# Changes to an antibody Fv against a PNKP phosphatase domain protein

The target was a polynucleotide kinase (PNKP) phosphatase domain-containing protein from Enterobacterales.

Target sequence: MQKAIIFDLDGTLANIESRRAYLTNNPKDWEGFFQGIIHDKPNQPVITLYKIIANDKDHKMIIVSGRPDKYKNESIAWLKKHGISYDFLYMRKHGDRRADYLIKREILNGIIAEGIEVTLTIDDRNSVVQMWREHGITCLQCADGDF

Starting Fv (heavy chain H: and light chain L:, each numbered sequentially): VH: DVQLQESGPSLVKPSQTLSLTCSVTGDIETDHAWSWIRKFPGNRLEYMGFVNKEGSTDYNPSLKSRISITRDTSKNQYYLDLNSVTTEDTATYYCANLDGAYWGQGTLVTVSA VL: DIVLTQSPATLSVTPGNSVSLSCRASQSVYKNLHWYQQKSHESPRLLIKYTDELDSGIPSRFSGSGSGTDFTLSINSVETEDFGMYFCQQLLKFPRTFGGGTKLEIK

Here is the predicted structure of the unmutated complex.
């Protein structure tokens, strides 16, 4: 049985504080928010956990993100900059406006359909944490996620 | 679209090995894990096991070491071998993808002297 | 193995009426439960994924609910094409066991 651990990106591996100002505008500046991805600071405690688990080599390392995939190259560059290797990266399809937990639920269903056992998830957003736990998957909530 | 078709013998003698093939055609863009499921007389379904794209397997413990599921990626074919069959192995055998969205038509295998 | 118990074994219904089919698990499977339909001489057909997610192409008269150990498949306004067997399957633990089925038949 192939095992995997899922990490979220925004608010989990990446600190998005530098980009929050784009969301205080009315209307919100989503383009500026996503274009700032490359400048995010790493969330070092979570990255440390990630690297310890990845070094064990017992699990596929999967990153799942609500970021639109039009920013995939920026996300890959950021991950490479901070030395984060992964087996799979799944993102929201550009143009898909559904809630984050629905996107990630669909991605989870696809992972399971590949015969992969997800044993652990790390995430911050309350609605997504609830979705992982509703599937019987342990989720470590790494920060307050009432958003 | 993905289509699955089972093939193999319809009659097998006790103590022999039951060997079935699942042929997969159509749009197989995504790698799927492929499974075997059987339906006994009396409508009881039993999940037998699966093989993933890397060749890793997981088998129902009730079949012990009698079962083998393998794949040939060059042919898009998946195989079931069930050793040392008895009349209790008489069933309709299905191949399916792991999430259950695509099923073959099923093939009845009778184990009888 | 996780045992799934379906009830009733047989359910007779007049077309146009609504029905509910029960599936009970021997331990919590959270939301990890699928529902299938199998008509005579056909392969199983996936209806509902993960308790309540309607599979593509399945009519909206089908719905699923529940969590943990108690699950329900509901069919609003049964049509003649709906008669056949219905099975639940748990996906939490391997082997992915099935229930014994409910036969839906015309009254």
């Amino acid at each position: 049985m192939q095992k995997a651990i899922i990490f979220d990106l925004d608010g989990t591996l990446a600190n998005i504080e530098s980009r929050r100002a784009y969301l205080t505008n009315n209307p919100k500046d989503w383009e500026g928010f996503f274009q700032g991805i490359i400048h995010d600071k790493p969330n070092q405690p979570v990255i440390t956990l990630y690297k310890i688990i990845a070094n064990d080599k017992d699990h596929k390392m999967i990153i799942v993100s609500g970021r639109p995939d039009k920013y995939k190259n920026e996300s890959i560059a950021w991950l490479k900059k901070h030395g984060i290797s992964y087996d799979f990266l799944y993102m929201r399809k550009h143009g898909d406006r559904r809630a984050d937990y629905l996107i990630k639920r669909e991605i989870l269903n696809g992972i399971i359909a590949e015969g992969i056992e997800v044993t652990l998830t790390i995430d911050d957003r309350n609605s997504v944490v609830q979705m992982w736990r509703e599937h019987g998957i342990t989720c470590l909530q790494c920060a307050d996620g009432d958003f | 679209d993905v289509q699955l078709q089972e093939s193999g013998p319809s009659l097998v003698k006790p103590s022999q090995t039951l060997s079935l093939t699942c042929s997969v055609t159509g749009d197989i863009e995504t790698d799927h894990a492929w499974s075997w499921i059987r339906k006994f007389p009396g409508n009881r379904l039993e999940y037998m096991g699966f093989v993933n794209k890397e060749g890793s397997t997981d088998y129902n413990p009730s079949l012990k070491s009698r079962i083998s599921i393998t794949r040939d990626t060059s042919k898009n074919q998946y195989y079931l071998d069930l050793n040392s069959v008895t009349t209790e192995d008489t069933a309709t055998y299905y191949c399916a993808n792991l999430d259950g969205a695509y099923w073959g038509q099923g093939t009845l295998v009778t184990v009888s002297a | 193995d996780i045992v799934l118990t379906q009830s009733p074994a047989t359910l007779s219904v007049t077309p146009g009426n609504s029905v509910s089919l029960s599936c009970r698990a021997s331990q919590s499977v959270y939301k990890n439960l699928h529902w299938y339909q199998q008509k005579s001489h056909e392969s199983p057909r996936l209806l509902i994924k993960y308790t309540d997610e309607l599979d593509s192409g399945i009519p909206s008269r089908f719905s699923g609910s529940g969590s943990g150990t108690d699950f329900t498949l509901s069919i609003n306004s049964v049509e003649t094409e709906d008669f056949g067997m219905y099975f639940c399957q748990q996906l939490l633990k391997f082997p992915r066991t099935f229930g014994g089925g409910t036969k839906l038949e015309i009254k």

Nothing was measured experimentally; all structures and effects on binding were computed.

## Design 1: H:p.Asp31Ser and L:p.Leu92Ile

Before these changes, H:Asp31 grazed target Glu114, and L:Leu92 grazed target His135. Our calculations indicated that the pair was roughly neutral toward complex formation, and the starting design was retained.

H:Ser31 hydrogen-bonded to Glu114 and packed against it, while L:Ile92 remained peripheral. L:Lys31 lost its packing with target Glu134, which may have offset the gain.

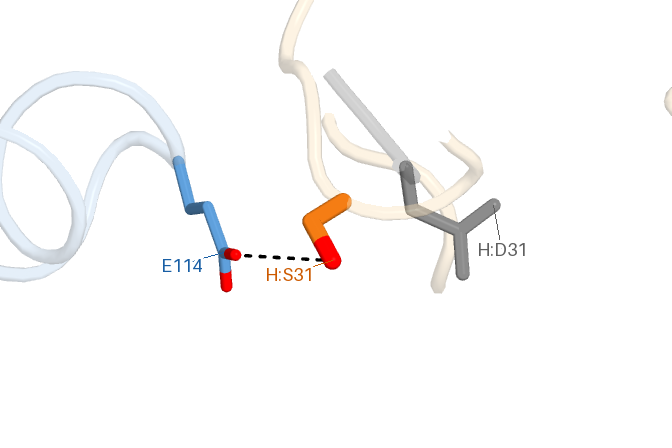
H:p.Asp31Ser beside target Glu114, with the old side chain gray, the new one orange and the target blue. Dashes in these pictures mark polar contacts in a single prediction; only those that persist from model to model count as bonds in the text.

## Design 2: H:p.Phe50Leu

The ring of H:Phe50 lay against target Met1 and Gly115. The expectation from modeling was that leucine weakened binding, so phenylalanine stayed.

The variant could not be placed reliably on the target. A smaller, branched side chain may have covered this patch less well than a flat ring.

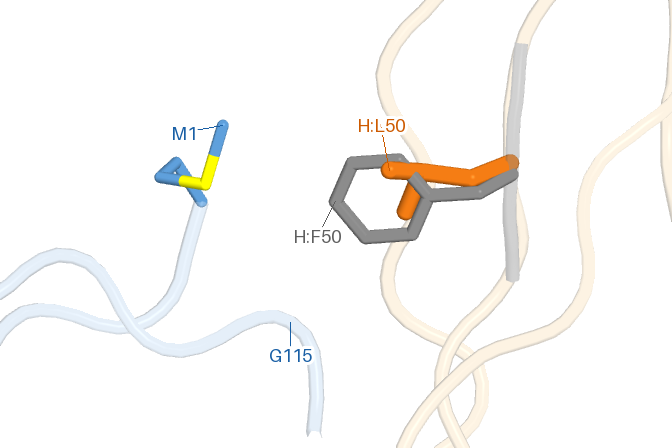
H:p.Phe50Leu overlaid on the earlier pose, with target Met1 and Gly115.

## Design 3: H:p.Asp31Asn, H:p.Asp58His and L:p.Glu53Gln

Three acidic residues were replaced. H:Asp31 and H:Asp58 had brushed target Glu114 and Met1, respectively, while L:Glu53 had formed a salt bridge with target Arg105 and a hydrogen bond with target Asn109. When modeled, the combination appeared to impair binding severely, and it was discarded.

No dependable pose emerged, so the loss could not be traced to a particular contact or change.

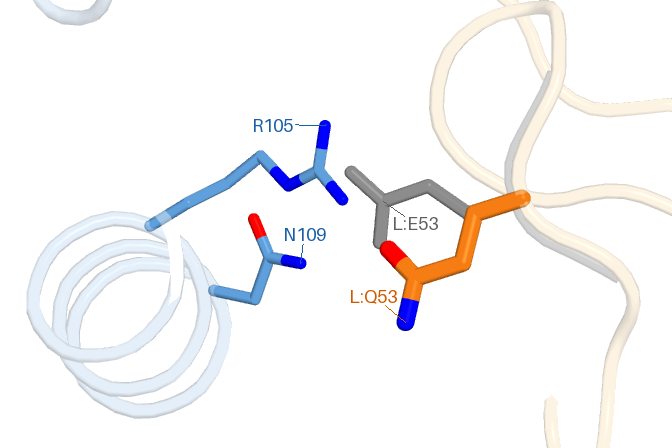
L:p.Glu53Gln overlaid on the earlier pose, with target Arg105 and Asn109.

## Design 4: L:p.Phe94Tyr

This change added a hydroxyl to L:Phe94, a CDR-L3 residue without persistent target contact. Calculations indicated that it strongly favored complex formation, and this became the best design so far.

L:Tyr94 packed against target Met1. In CDR-H2, H:Asn52 gained hydrogen bonds to target Gln2 and the backbone of target Glu114, and H:Ser56 settled against Gln2. Tyrosine may have steadied the target's N-terminus, helping the heavy chain engage it.

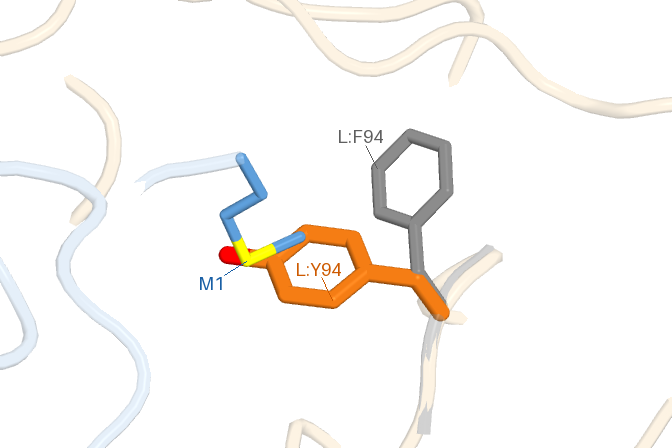
L:p.Phe94Tyr with target Met1.

## Design 5: H:p.Ser56Gly, L:p.Glu53Ser and L:p.Tyr94Val

H:Ser56 had packed against target Gln2 and hydrogen-bonded to its backbone, L:Glu53 had engaged target Arg105 and Asn109, and L:Tyr94 had rested on target Met1. The prediction was that shortening all three weakened binding, and none of the changes was kept.

H:Gly56 and L:Val94 made no lasting contact, L:Ser53 scarcely reached Arg105, and H:Asn52 lost its hydrogen bonds to the target. A new salt bridge from L:Asp52 to Arg105 apparently did not compensate.

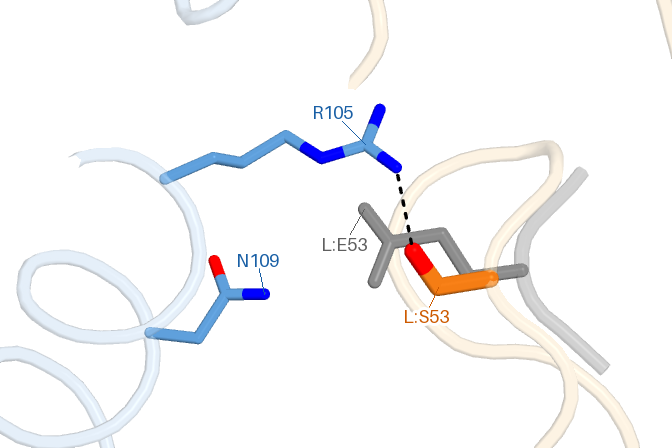
L:p.Glu53Ser with target Arg105 and Asn109.

## Design 6: L:p.Tyr50His and L:p.Leu92Ile

L:Tyr50 had packed against the target's helical residues Asn109 and His135, with L:Leu92 at the edge of His135. Modeled together, the changes appeared to impair binding and were set aside.

L:His50 hydrogen-bonded to Asn109 but no longer packed against His135, and L:Glu53 lost its own bond to Asn109. L:Ile92 and L:Asn32 gained packing with target Gly136 and His135, respectively. Histidine may simply have traded one hydrogen bond for another while offering less ring surface.

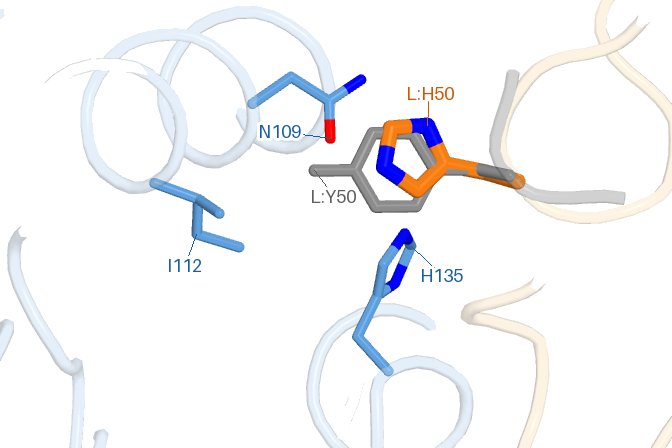
L:p.Tyr50His with target Asn109, Ile112 and His135.

## Design 7: H:p.Asp58Asn

In the best design so far, H:Asp58 lay against target Met1. Our calculations indicated that its neutral amide counterpart strongly disfavored complex formation, so aspartate remained.

H:Asn58 held no stable contact, and the pose shifted. H:Phe50 left target Met1 and Gly115 for Ala113, H:Ala33 lost its packing with target Glu114, and H:Glu54 approached the like charge of Glu114. The carboxylate may have helped fix the pose, perhaps by attraction to the target's N-terminal amino group.

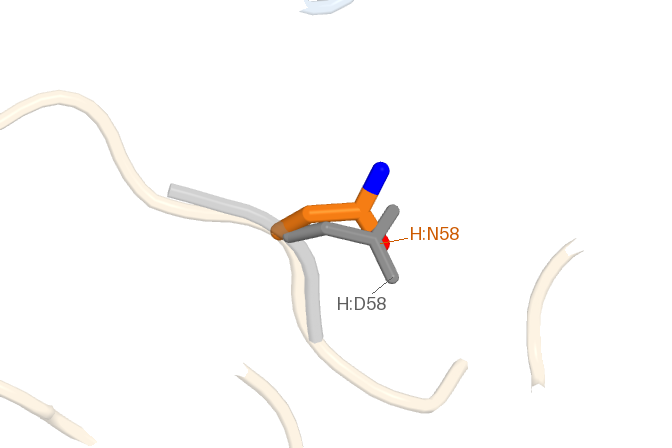
H:p.Asp58Asn, with the earlier binder overlaid on the new pose.

## Design 8: H:p.Leu98Ile

H:Leu98, in CDR-H3, lightly touched target Ile112, Ala113 and Gly115. Its isomer was predicted to weaken binding greatly and was not adopted.

H:Ile98 packed against Ala113, but H:Asp99 ceased to do so. The salt bridge from H:Glu54 to target Lys60 also disappeared, as did packing between H:Ser56 and target Gln2. Branching nearer the backbone may have disturbed the seating of the heavy chain, so that closer local contact came at a wider cost.

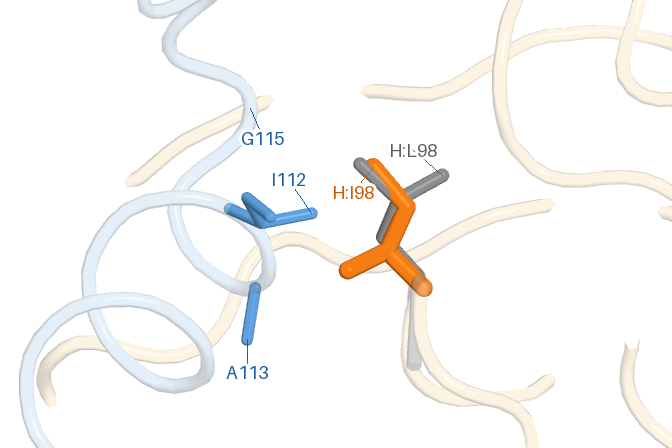
H:p.Leu98Ile with target Ile112, Ala113 and Gly115.

## Design 9: H:p.Leu98Ile, L:p.Tyr30Asp and L:p.Leu92Val

The same change at H:Leu98 was combined with replacements of L:Tyr30, which covered target His135 and Gly136, and L:Leu92, which grazed His135. In the model, this set appeared to impair binding severely, and it was dropped.

The pose was too uncertain to supply contacts. H:Ile98 had already fared poorly alone, and L:Asp30 may have added a penalty by removing a ring and placing negative charge near target Glu134.

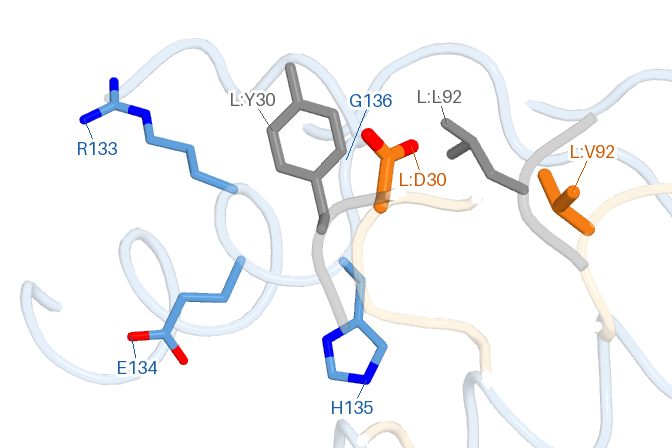
L:p.Tyr30Asp and L:p.Leu92Val with target Arg133, Glu134, His135 and Gly136.

## Design 10: H:p.Leu98Ile, H:p.Asp99Val and L:p.Tyr30His

H:Leu98 had skimmed target Ala113 and its neighbors, H:Asp99 had packed against Ala113, and L:Tyr30 had covered target His135 and Gly136. Calculations indicated that the changes disfavored complex formation, leaving Design 4 the best design so far.

Both new heavy-chain residues packed against Ala113, while L:His30 retained packing only with Gly136. Hydrogen bonds from H:Asn52 to the target Glu114 backbone and from L:Glu53 to target Asn109 were lost. The setback was smaller than with H:Ile98 alone, suggesting some compensation by the accompanying changes.

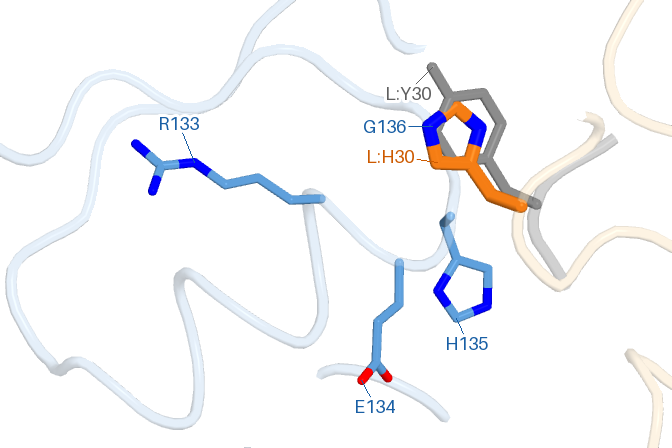
L:p.Tyr30His with target Arg133, Glu134, His135 and Gly136.

## Design 11: H:p.Asp99Ala and L:p.Leu92Lys

H:Asp99 had rested against target Ala113, whereas L:Leu92 had only just reached target His135. The computed expectation was that this pair strengthened binding, and both changes joined L:Tyr94 in the best design so far.

L:Lys92 packed against target Gly136 and hydrogen-bonded to its backbone, something a leucine side chain cannot do. H:Ala99 kept only faint contact with Ala113. The benefit could have come from the new bond, from removing a charge beside a nonpolar residue, or from both.

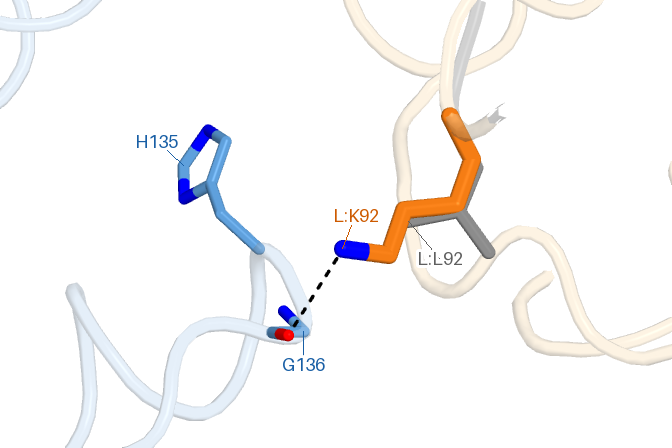
L:p.Leu92Lys with target His135 and Gly136.

## Design 12: H:p.Asp31Asn, L:p.Lys31Leu and L:p.Glu53Gln

H:Asp31 now sat near the like charge of target Glu114. L:Lys31 shared a backbone hydrogen bond with target Glu134, and L:Glu53 formed a salt bridge with target Arg105. When modeled, the three changes appeared to enhance binding, and all were carried forward.

H:Asn31 packed against Glu114, plausibly relieving repulsion, and L:Leu31 exchanged the backbone bond for packing with Glu134. L:Gln53 lay against Arg105 and hydrogen-bonded to target Asn109. Although L:Tyr50 lost its packing with target His135, H:Ala33, H:Ser56 and H:Thr57 gained hydrogen bonds to the target backbone at Ala113, Gln2 and Met1, respectively.

No single change could be credited. Two had also appeared in Design 3, which pointed to H:p.Asp58His as the likely liability there, though the backgrounds differed.

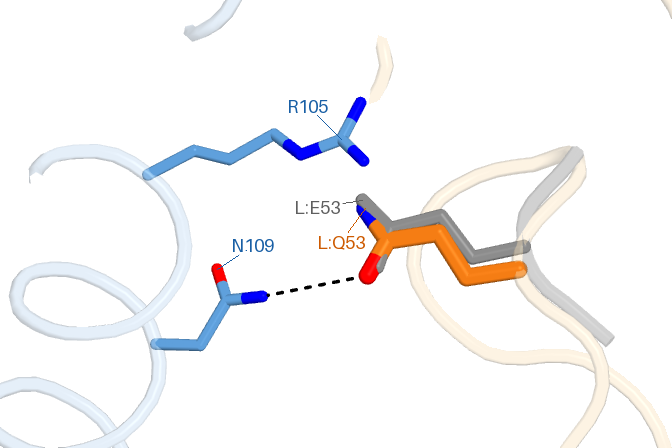
L:p.Glu53Gln with target Arg105 and Asn109.

## Design 13: H:p.Leu98Asp and L:p.Arg96Gly

Both original residues lightly touched target Ile112, with H:Leu98 also reaching target Ala113 and Gly115. Our calculations indicated that replacing them strongly disfavored complex formation, so both stayed.

No trustworthy pose was available to explain this. Aspartate may have been costly beside a nonpolar patch, and glycine may have loosened CDR-L3.

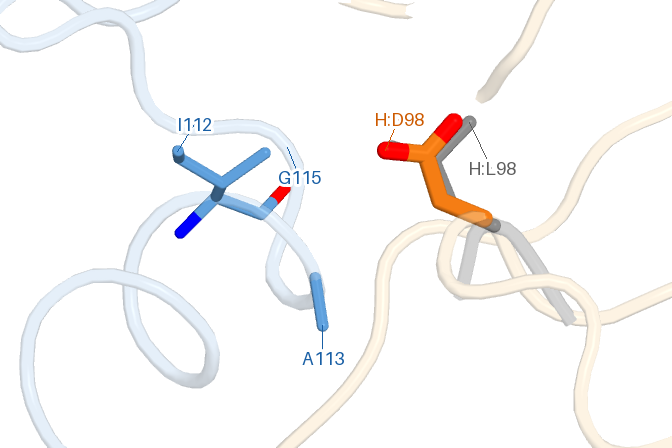
H:p.Leu98Asp overlaid on the earlier pose, with target Ile112, Ala113 and Gly115.

## Design 14: L:p.Tyr30Leu

L:Tyr30 lay across target Glu134, His135 and Gly136. Leucine was predicted to weaken binding greatly, and tyrosine was kept.

L:Leu30 only skimmed the target from Arg133 to Gly136. Hydrogen bonds from L:Asn32 to the His135 backbone and from H:Thr57 to the target Met1 backbone were lost, along with packing between L:Tyr50 and target Ile112. The broad ring probably supported the fit well beyond its own contacts.

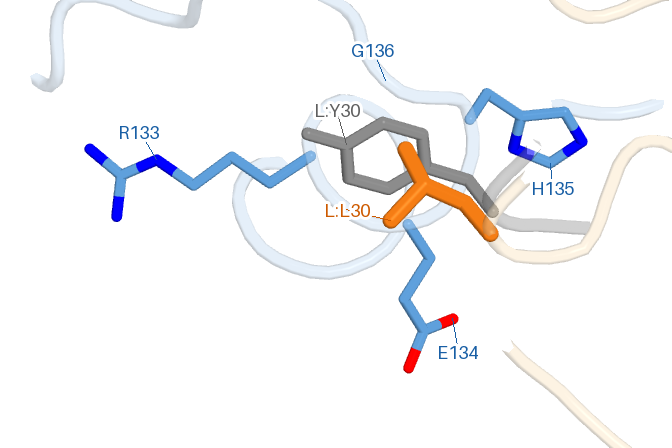
L:p.Tyr30Leu with target Arg133, Glu134, His135 and Gly136.

## The final design

Design 12 was the best overall, with a confidently modeled interface and predicted binding far better than at the start. It carried H:p.Asp31Asn, H:p.Asp99Ala, L:p.Lys31Leu, L:p.Glu53Gln, L:p.Leu92Lys and L:p.Phe94Tyr.

Final sequence: VH: DVQLQESGPSLVKPSQTLSLTCSVTGDIETNHAWSWIRKFPGNRLEYMGFVNKEGSTDYNPSLKSRISITRDTSKNQYYLDLNSVTTEDTATYYCANLAGAYWGQGTLVTVSA VL: DIVLTQSPATLSVTPGNSVSLSCRASQSVYLNLHWYQQKSHESPRLLIKYTDQLDSGIPSRFSGSGSGTDFTLSINSVETEDFGMYFCQQLKKYPRTFGGGTKLEIK

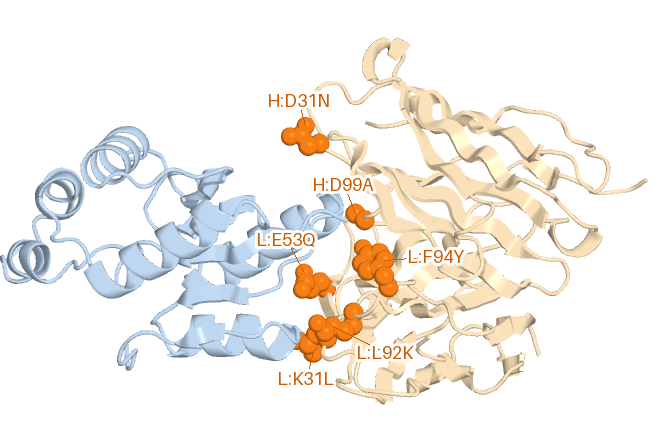
The final complex, with the target pale blue, the binder pale orange and side chains that differ from the start as orange spheres.

## What this target wanted from a binder

Around target Met1 and Gln2, the predictions favored tyrosine at L:94, an aromatic ring at H:50 and aspartate at H:58, supported by hydrogen bonds from CDR-H2. They also favored leucine at H:98 beside target Ile112 to Gly115, and tyrosine at L:30 across target Glu134 to Gly136. Each of these five preferences was supported by a change made alone.

Combined changes suggested, less firmly, a neutral polar residue at H:31 near target Glu114, alanine at H:99, leucine at L:31, tyrosine at L:50 and a long hydrogen-bond donor at L:92. Glutamine served at L:53, so its salt bridge to target Arg105 appeared dispensable.

The predictions argued against shrinking the contacting aromatic residues, neutralizing H:Asp58, or putting a β-branched or probably an acidic residue at H:98, where even light contact did not mean freedom to substitute.